Replacements in a nanobody designed against a Pseudomonas DUF6388 family protein

Target, a DUF6388 family protein from an unclassified Pseudomonas: MYGSNNVSQKALLKFIAQRPWIVQQLKALKVRPVDSRAALDDDQVFHISRLIDDEASAAGMASWELMLILESDSPSDLRELQIKAHQELAEMVDMEWHDYCQLNGLDFK

Starting nanobody, numbered sequentially along the chain: QVQLQESGGGLVQAGGSLRLSCAASGRISNIYYMGWYRQAPGKERELVATINRNGQTNYADSVRGRFTIARDNAKNTVYLQMNSLNPEDTAVYYCNALAIDEDIDKVADYWGQGTQVTVSS

Folding the sequences together gives this model.
């Protein structure tokens, strides 16, 4: 979901903060300059999210996995976010948690 | 805290080879991926190659077949072997890693300072 209300502003801002060259890329696309003190608009969210998708693909991970990493404040926070995301996926496919983890090679015990 | 240090850049003639190294220092518990980006004068920084924790690699089309990325997990070091270099490969090459920094209890992308590669015709 690419709407500004449904995407983690924290993750998008952290992505840009670590990659200052993205400012020039957004300028070339005529996207409004990012102001970390203001909410991102839909156009900014769209273009930054595409860049995150591209980096995730290059790194061989799903975009949601990279988004969790960007959103997290600490390794323990990341672990909790990952557990919650996978539990939701296990419920979506009607699979017992232990079986889900075993099938996917996950060690969340 | 985690720091990345590139080495191995320099001047080389077209058709030559060069090997870049990037060593990660600090207390690192998990590296999700490491990679190389480059930036030529007047151009945007672009992906060159990545290697993830599963050993899967990805390459920009412009370097595929000429460059090889490899990782030494024991040393937290990634290498970029660059063969058949041409002047268009001239750029500052930057190392990147997405990792857990145990010293500051943080998960983040880390970037090196860059190493200059110059390919003369």
């Amino acid at each position: 979901m690419y709407g500004s209300n449904n995407v983690s502003q924290k993750a998008l801002l952290k992505f840009i903060a670590q990659r200052p060259w993205i400012v020039q890329q957004l300028k070339a696309l005529k996207v409004r300059p990012v102001d970390s003190r203001a909410a991102l608009d839909d156009d900014q969210v769209f273009h930054i999210s595409r860049l995150i998708d591209d980096e995730a693909s290059a790194a061989g991970m799903a975009s949601w996995e990279l988004m969790l990493i960007l959103e997290s404040d600490s390794p323990s926070d990341l672990r909790e976010l990952q557990i919650k995301a996978h539990q939701e996926l296990a419920e979506m496919v009607d699979m017992e948690w232990h079986d889900y983890c075993q099938l996917n090679g996950l060690d969340f015990k | 805290q985690v720091q990345l240090q590139e080495s191995g850049g320099g001047l080389v003639q077209a058709g030559g080879s060069l090997r870049l190294s990037c060593a990660a220092s600090g207390r690192i518990s998990n590296i999700y991926y490491m990679g190389w980006y480059r930036q030529a004068p007047g151009k945007e920084r672009e992906l060159v190659a990545t290697i993830n924790r599963n050993g899967q690699t990805n390459y920009a089309d412009s370097v595929r077949g000429r460059f090889t990325i490899a990782r030494d997990n024991a040393k937290n070091t990634v290498y970029l072997q660059m063969n058949s270099l041409n002047p268009e490969d001239t750029a500052v090459y930057y190392c990147n890693a997405l990792a857990i920094d145990e010293d500051i209890d943080k998960v983040a992308d880390y970037w090196g300072q860059g190493t200059q590669v110059t390919v003369s015709s």

All structures, and all gains, losses and ties described here, are computed rather than measured.

(1) The first variant carries p.Asn52Met in CDR2. The starting design has no reliable pose, so Asn52 has no assignable contacts. The predicted effect is negative. Methionine trades a short polar amide for a long hydrophobic chain, but the placement stays uncertain and offers no explanation.

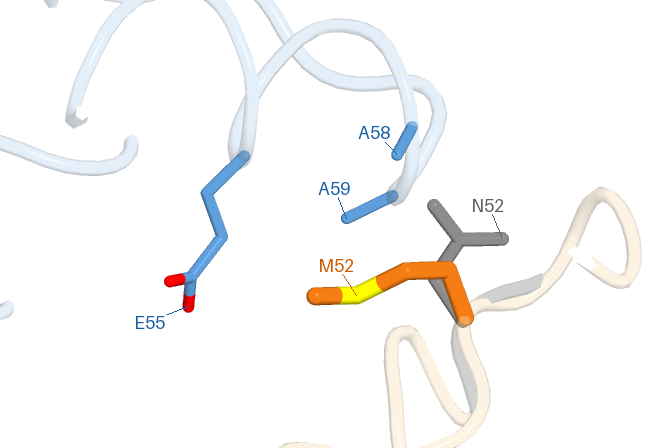
p.Asn52Met near target Glu55, Ala58 and Ala59, with the old binder laid onto the new pose, the old side chain gray, the new one orange and target residues blue. Each close-up shows one of several predicted models, with close polar atoms joined by dashes; the discussion ignores those that don't recur across predictions.

(2) At the same position, p.Asn52Asp keeps the size of the side chain and adds a negative charge. This variant ranks worse than the start and also lacks a dependable pose. Both replacements remove the amide, which may be what matters.

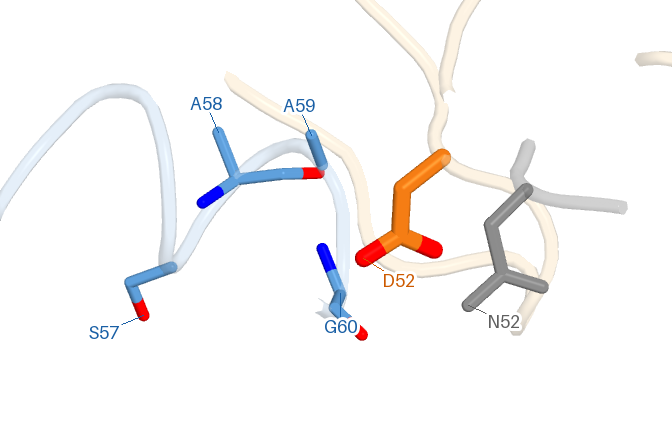
p.Asn52Asp with target Ser57 to Gly60.

(3) In CDR1, p.Tyr32Ile puts a branched aliphatic group in place of an aromatic ring whose partners are not yet defined. The predicted effect is negative. The pose remains unresolved, though hydrophobicity alone appears insufficient here.

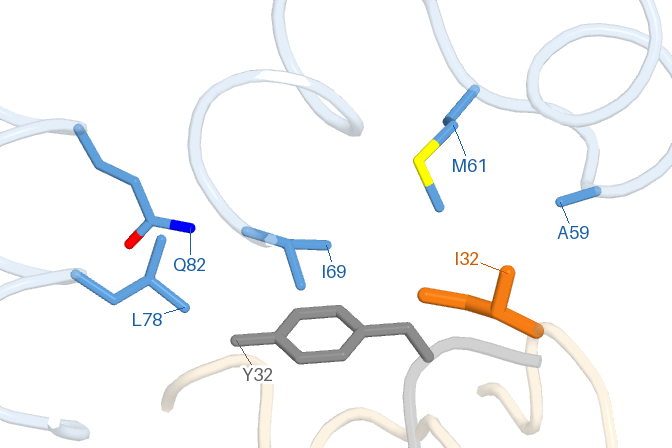
p.Tyr32Ile with target Met61, Ile69 and Leu78.

(4) p.Tyr32His replaces the same tyrosine with a smaller, more polar ring. The variant ranks worse, and the start remains the running best. No trustworthy contacts are available to account for the difference.

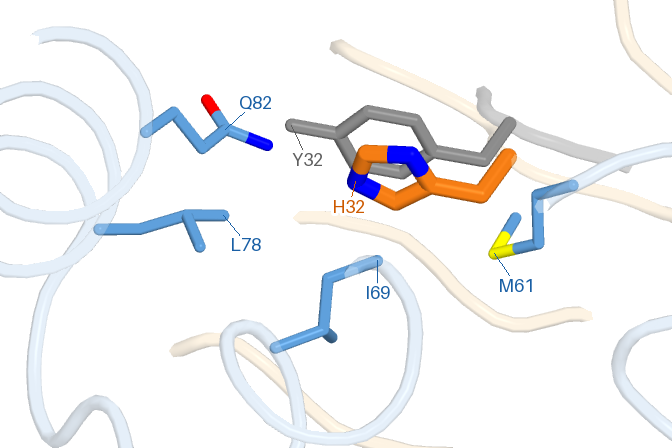
p.Tyr32His with target Met61, Ile69, Leu78 and Gln82.

(5) p.Asp109Leu removes a charge from CDR3, at a residue with no established contacts. The variant ranks better and becomes the running best. A credible pose now appears, with Leu109 against target Gln18 and Arg19. Both have polar tips on hydrocarbon stems, and leucine probably covers those stems without the cost of stripping water from a carboxylate.

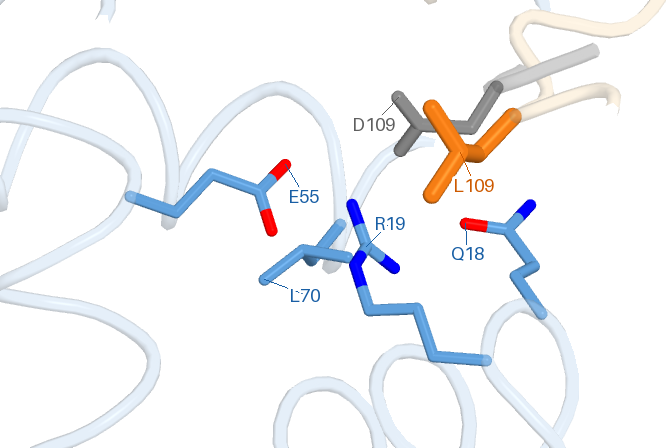
p.Asp109Leu with target Gln18 and Arg19.

(6) p.Asn58Phe alters a CDR2 residue that rests on the target's Ala58. The predicted effect is positive, and the replacement is carried forward. Phe58 meets the same alanine, so the gain likely reflects a broad nonpolar ring covering a methyl group better than an amide does.

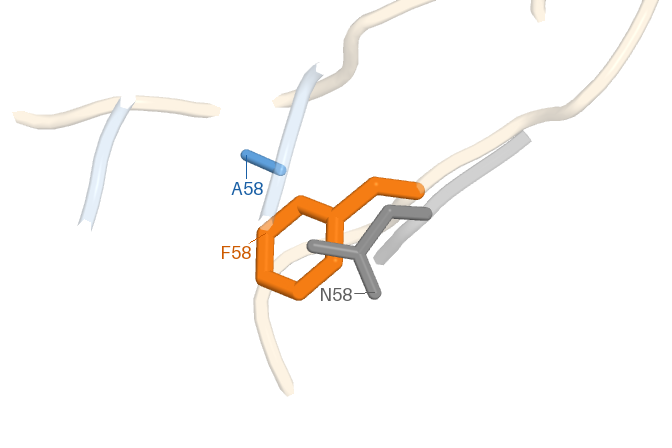
Binder p.Asn58Phe with target Ala58.

(7) p.Asp105Gln/p.Lys106Glu changes neighboring CDR3 residues. Asp105 grazes target Asp73, Ser74 and Pro75, while Lys106 grazes Asp73 and Pro75. The pair ranks better, and both replacements join the running best. Gln105 now packs against Pro75, which Glu106 only brushes. Closer packing and removal of an acid near Asp73 may help, but another acid arrives at 106, and neither replacement can be credited separately.

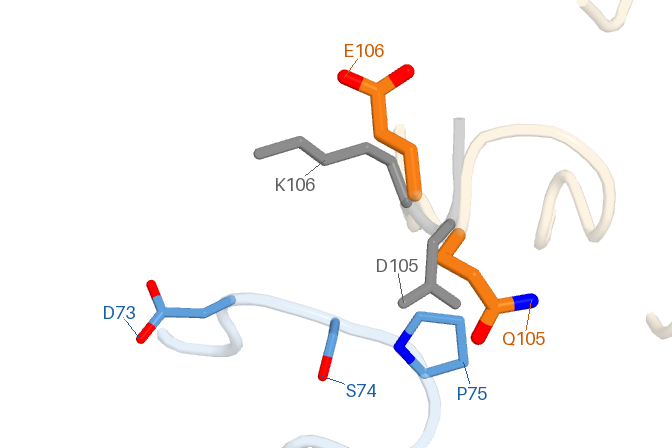
p.Asp105Gln/p.Lys106Glu with target Asp73, Ser74 and Pro75.

(8) p.Phe58Ile/p.Glu106Leu replaces the ring lying on target Ala58 and the glutamate at the edge of target Pro75. The predicted effect is strongly negative. The variant cannot be placed with confidence. Loss of the flat ring or of a polar residue at the rim could each be responsible.

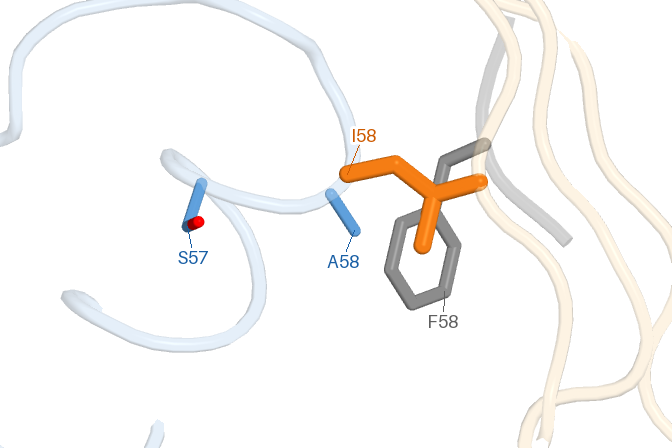
Binder p.Phe58Ile with target Ser57 and Ala58.

(9) p.Val107Ser changes a CDR3 residue that packs against target Pro75 and Leu78 and hydrogen-bonds through its backbone to target Lys14. The variant ranks far worse, and its pose is no longer reliable. Serine has the same backbone groups, so the likely loss is the branched nonpolar side chain, which may also hold the loop in position for that bond.

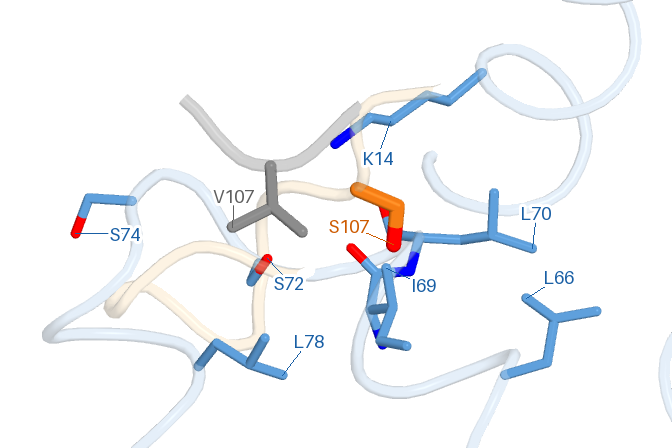
p.Val107Ser laid onto the earlier design's pose, with target Lys14, Leu66, Ile69 and Leu78.

(10) p.Tyr32Ser/p.Leu98His replaces a CDR1 and a CDR3 residue that both lie against target Ile69. The predicted effect is strongly negative, and no convincing pose remains. Polar side chains probably make a poor cover for this isoleucine, although their separate contributions are unknown.

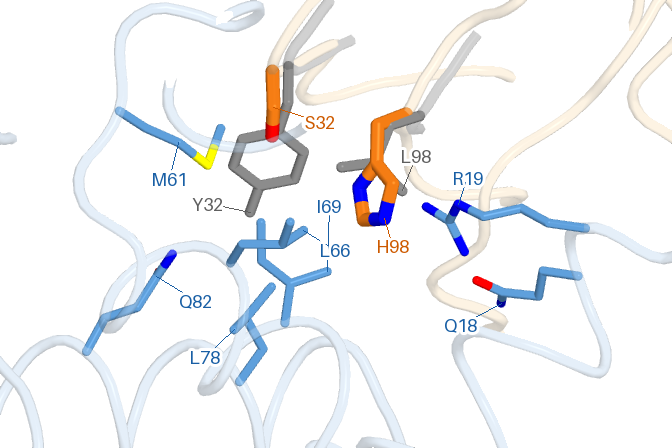
p.Tyr32Ser/p.Leu98His with target Met61, Leu66, Ile69 and Leu78.

(11) In CDR2, p.Thr50Asn replaces a threonine that sits on target Ala58 and Ala59. The predicted effect is neutral, and the running best keeps Thr50. Asn50 touches the alanines only lightly, suggesting that close packing from this position contributes little.

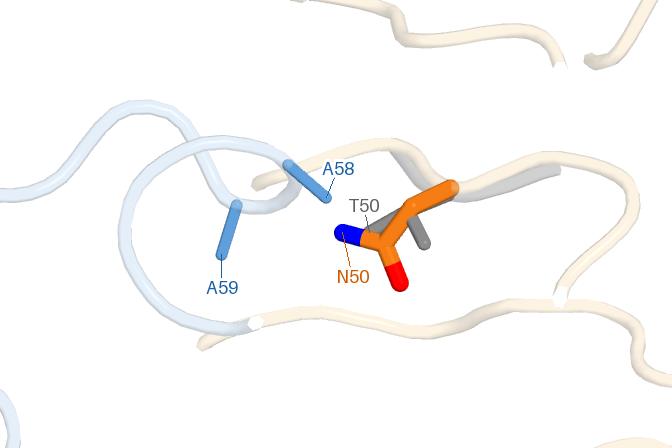
p.Thr50Asn with target Ala58 and Ala59.

(12) p.Tyr32His/p.Phe58Leu changes the rings that contact target Ile69 and Ala58, respectively. This variant ranks far worse. His32 and Leu58 keep those partners, but binder Thr50 loses its contact with target Ala59. Smaller side chains may cover the surface less fully. Histidine alone was unfavorable in variant 4, but that was a different background and does not settle its share here.

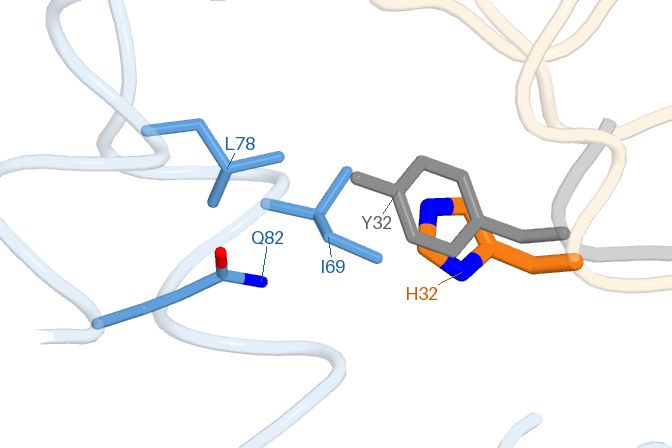
p.Tyr32His with target Ile69, Leu78 and Gln82.

(13) p.Thr50Leu puts a larger, wholly nonpolar residue in place of the threonine on target Ala58 and Ala59. The predicted effect is strongly negative. Leu50 still reaches both alanines, but the nanobody shifts on the target. Since the similarly shaped asparagine is tolerated, leucine's bulkier nonpolar tip may be hard to accommodate.

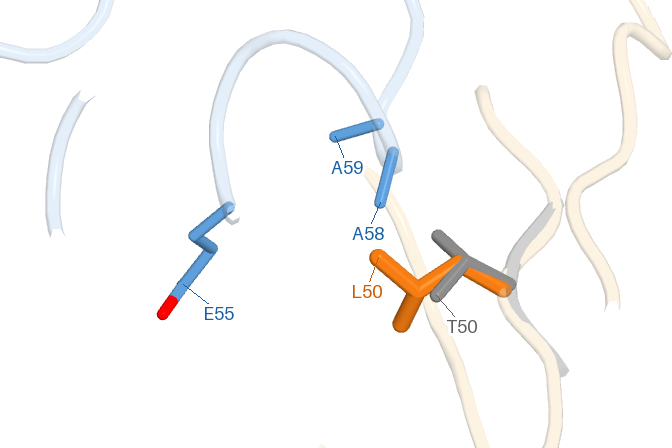
p.Thr50Leu with target Glu55, Ala58 and Ala59.

(14) p.Leu109Glu returns an acid to the position that packs against target Gln18 and Arg19. The variant ranks far worse and has no secure pose. A salt bridge to the arginine might seem attractive, but both aspartate and glutamate fare worse than leucine, which points to nonpolar packing as the useful interaction.

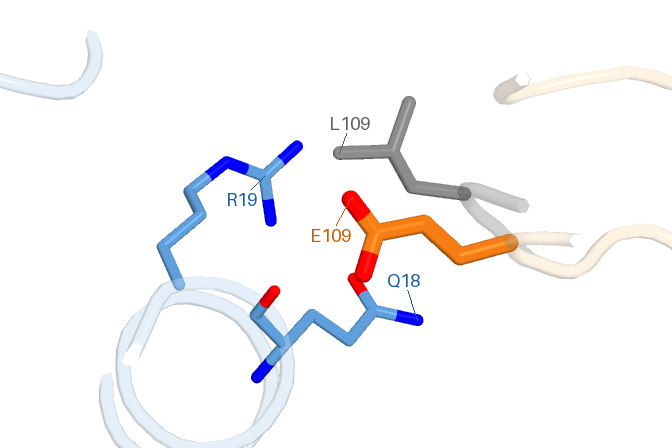
p.Leu109Glu with target Gln18 and Arg19.

(15) p.Thr50Gln lengthens the side chain facing target Ala58 and Ala59. It ranks about level with the running best and is not carried forward. Gln50 packs against both alanines. Length alone therefore seems not to explain the leucine result, and the tolerated residues share a polar group.

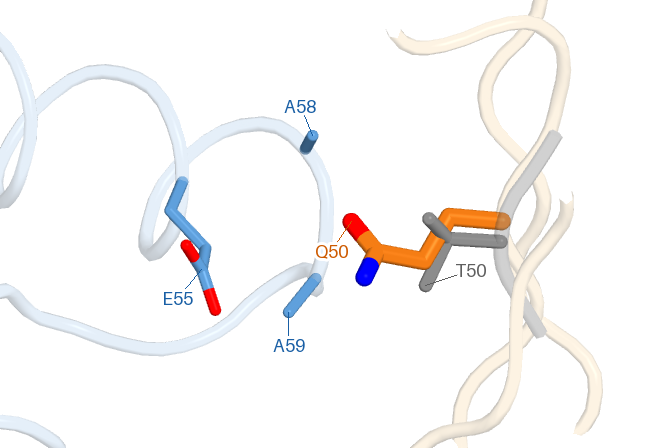
p.Thr50Gln with target Glu55, Ala58 and Ala59.

(16) p.Tyr33Ile replaces a CDR1 tyrosine that hydrogen-bonds to target Glu55 and packs against Glu55, Ala59 and Met61. The predicted effect is strongly negative. The nanobody adopts a different pose, with Ile33 against the target's Tyr100 and Leu103. Isoleucine has neither ring nor hydroxyl, and probably cannot anchor the original arrangement.

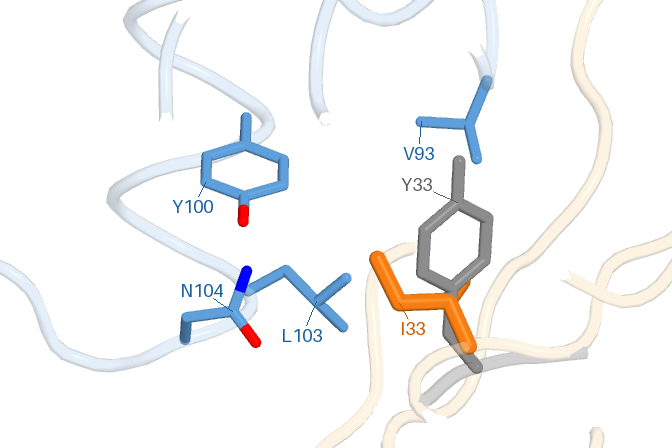
p.Tyr33Ile with target Tyr100 and Leu103, the old binder laid onto the new pose.

(17) p.Tyr33His offers another ring capable of hydrogen bonding in place of the tyrosine on target Glu55, Ala59 and Met61. It ranks far worse, and the pose becomes uncertain. Histidine is shorter and more polar, so it likely cannot reach the glutamate while also covering the nonpolar residues.

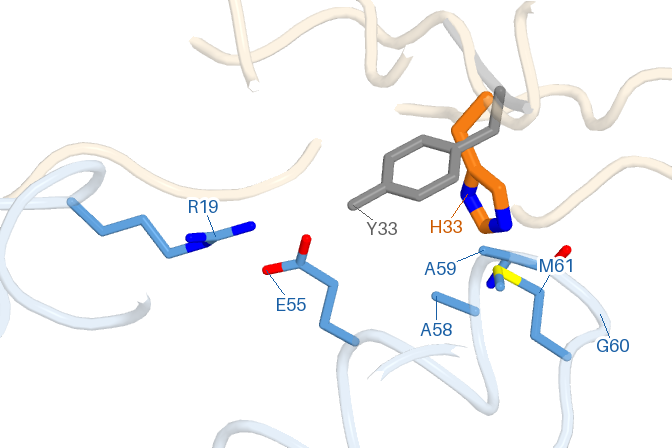
p.Tyr33His laid onto the earlier design's pose, with target Glu55, Ala59 and Met61.

The overall best is variant 7, carrying p.Asn58Phe/p.Asp105Gln/p.Lys106Glu/p.Asp109Leu. It ranks far better than the start, and its interface is predicted with moderate confidence.

Final nanobody: QVQLQESGGGLVQAGGSLRLSCAASGRISNIYYMGWYRQAPGKERELVATINRNGQTFYADSVRGRFTIARDNAKNTVYLQMNSLNPEDTAVYYCNALAIDEDIQEVALYWGQGTQVTVSS

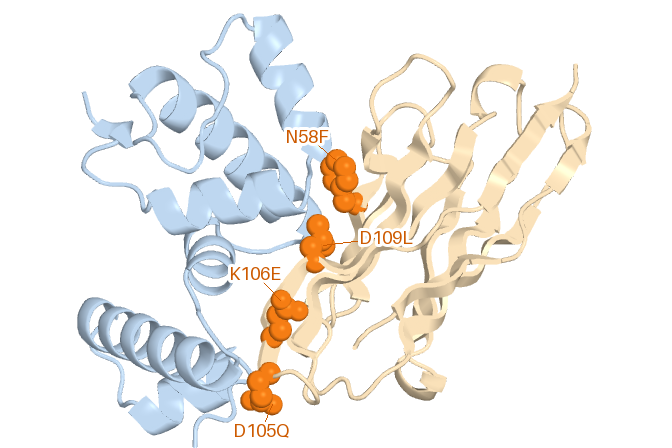
The final complex, with the target pale blue, the binder pale orange and side chains that differ from the start as orange spheres.

Against this target, the predictions favor mostly nonpolar coverage with well-placed hydrogen bonds. The clearest preferences in the binder are Tyr33, combining a ring on target Ala59 and Met61 with a bond to Glu55; Val107 on target Pro75 and Leu78; Leu109 on target Gln18 and Arg19; and Phe58 on target Ala58. Binder Tyr32 and Leu98 cover target Ile69, though the evidence for Leu98 comes only from a paired replacement. Gln105 and Glu106, beside target Pro75, are likewise supported only together.

Binder Asn52, whose tested replacements both rank worse, hydrogen-bonds to the backbone of target Ala59 in the final model. Position 50 accepts threonine, asparagine or glutamine. The remaining contacts are untested: binder Ile100 lies on target Pro75, and framework Tyr37, Arg45 and Trp111 pack against target Trp21, with Trp111 also bonding to the backbone of Gln18.

The predictions disfavor acids at binder position 109, serine at 107, leucine at 50 and smaller substitutes for the tyrosines at 32 and 33. Aliphatic substitutes for Phe58 appear only in poorly ranked pairs, so the ring is the better-supported choice.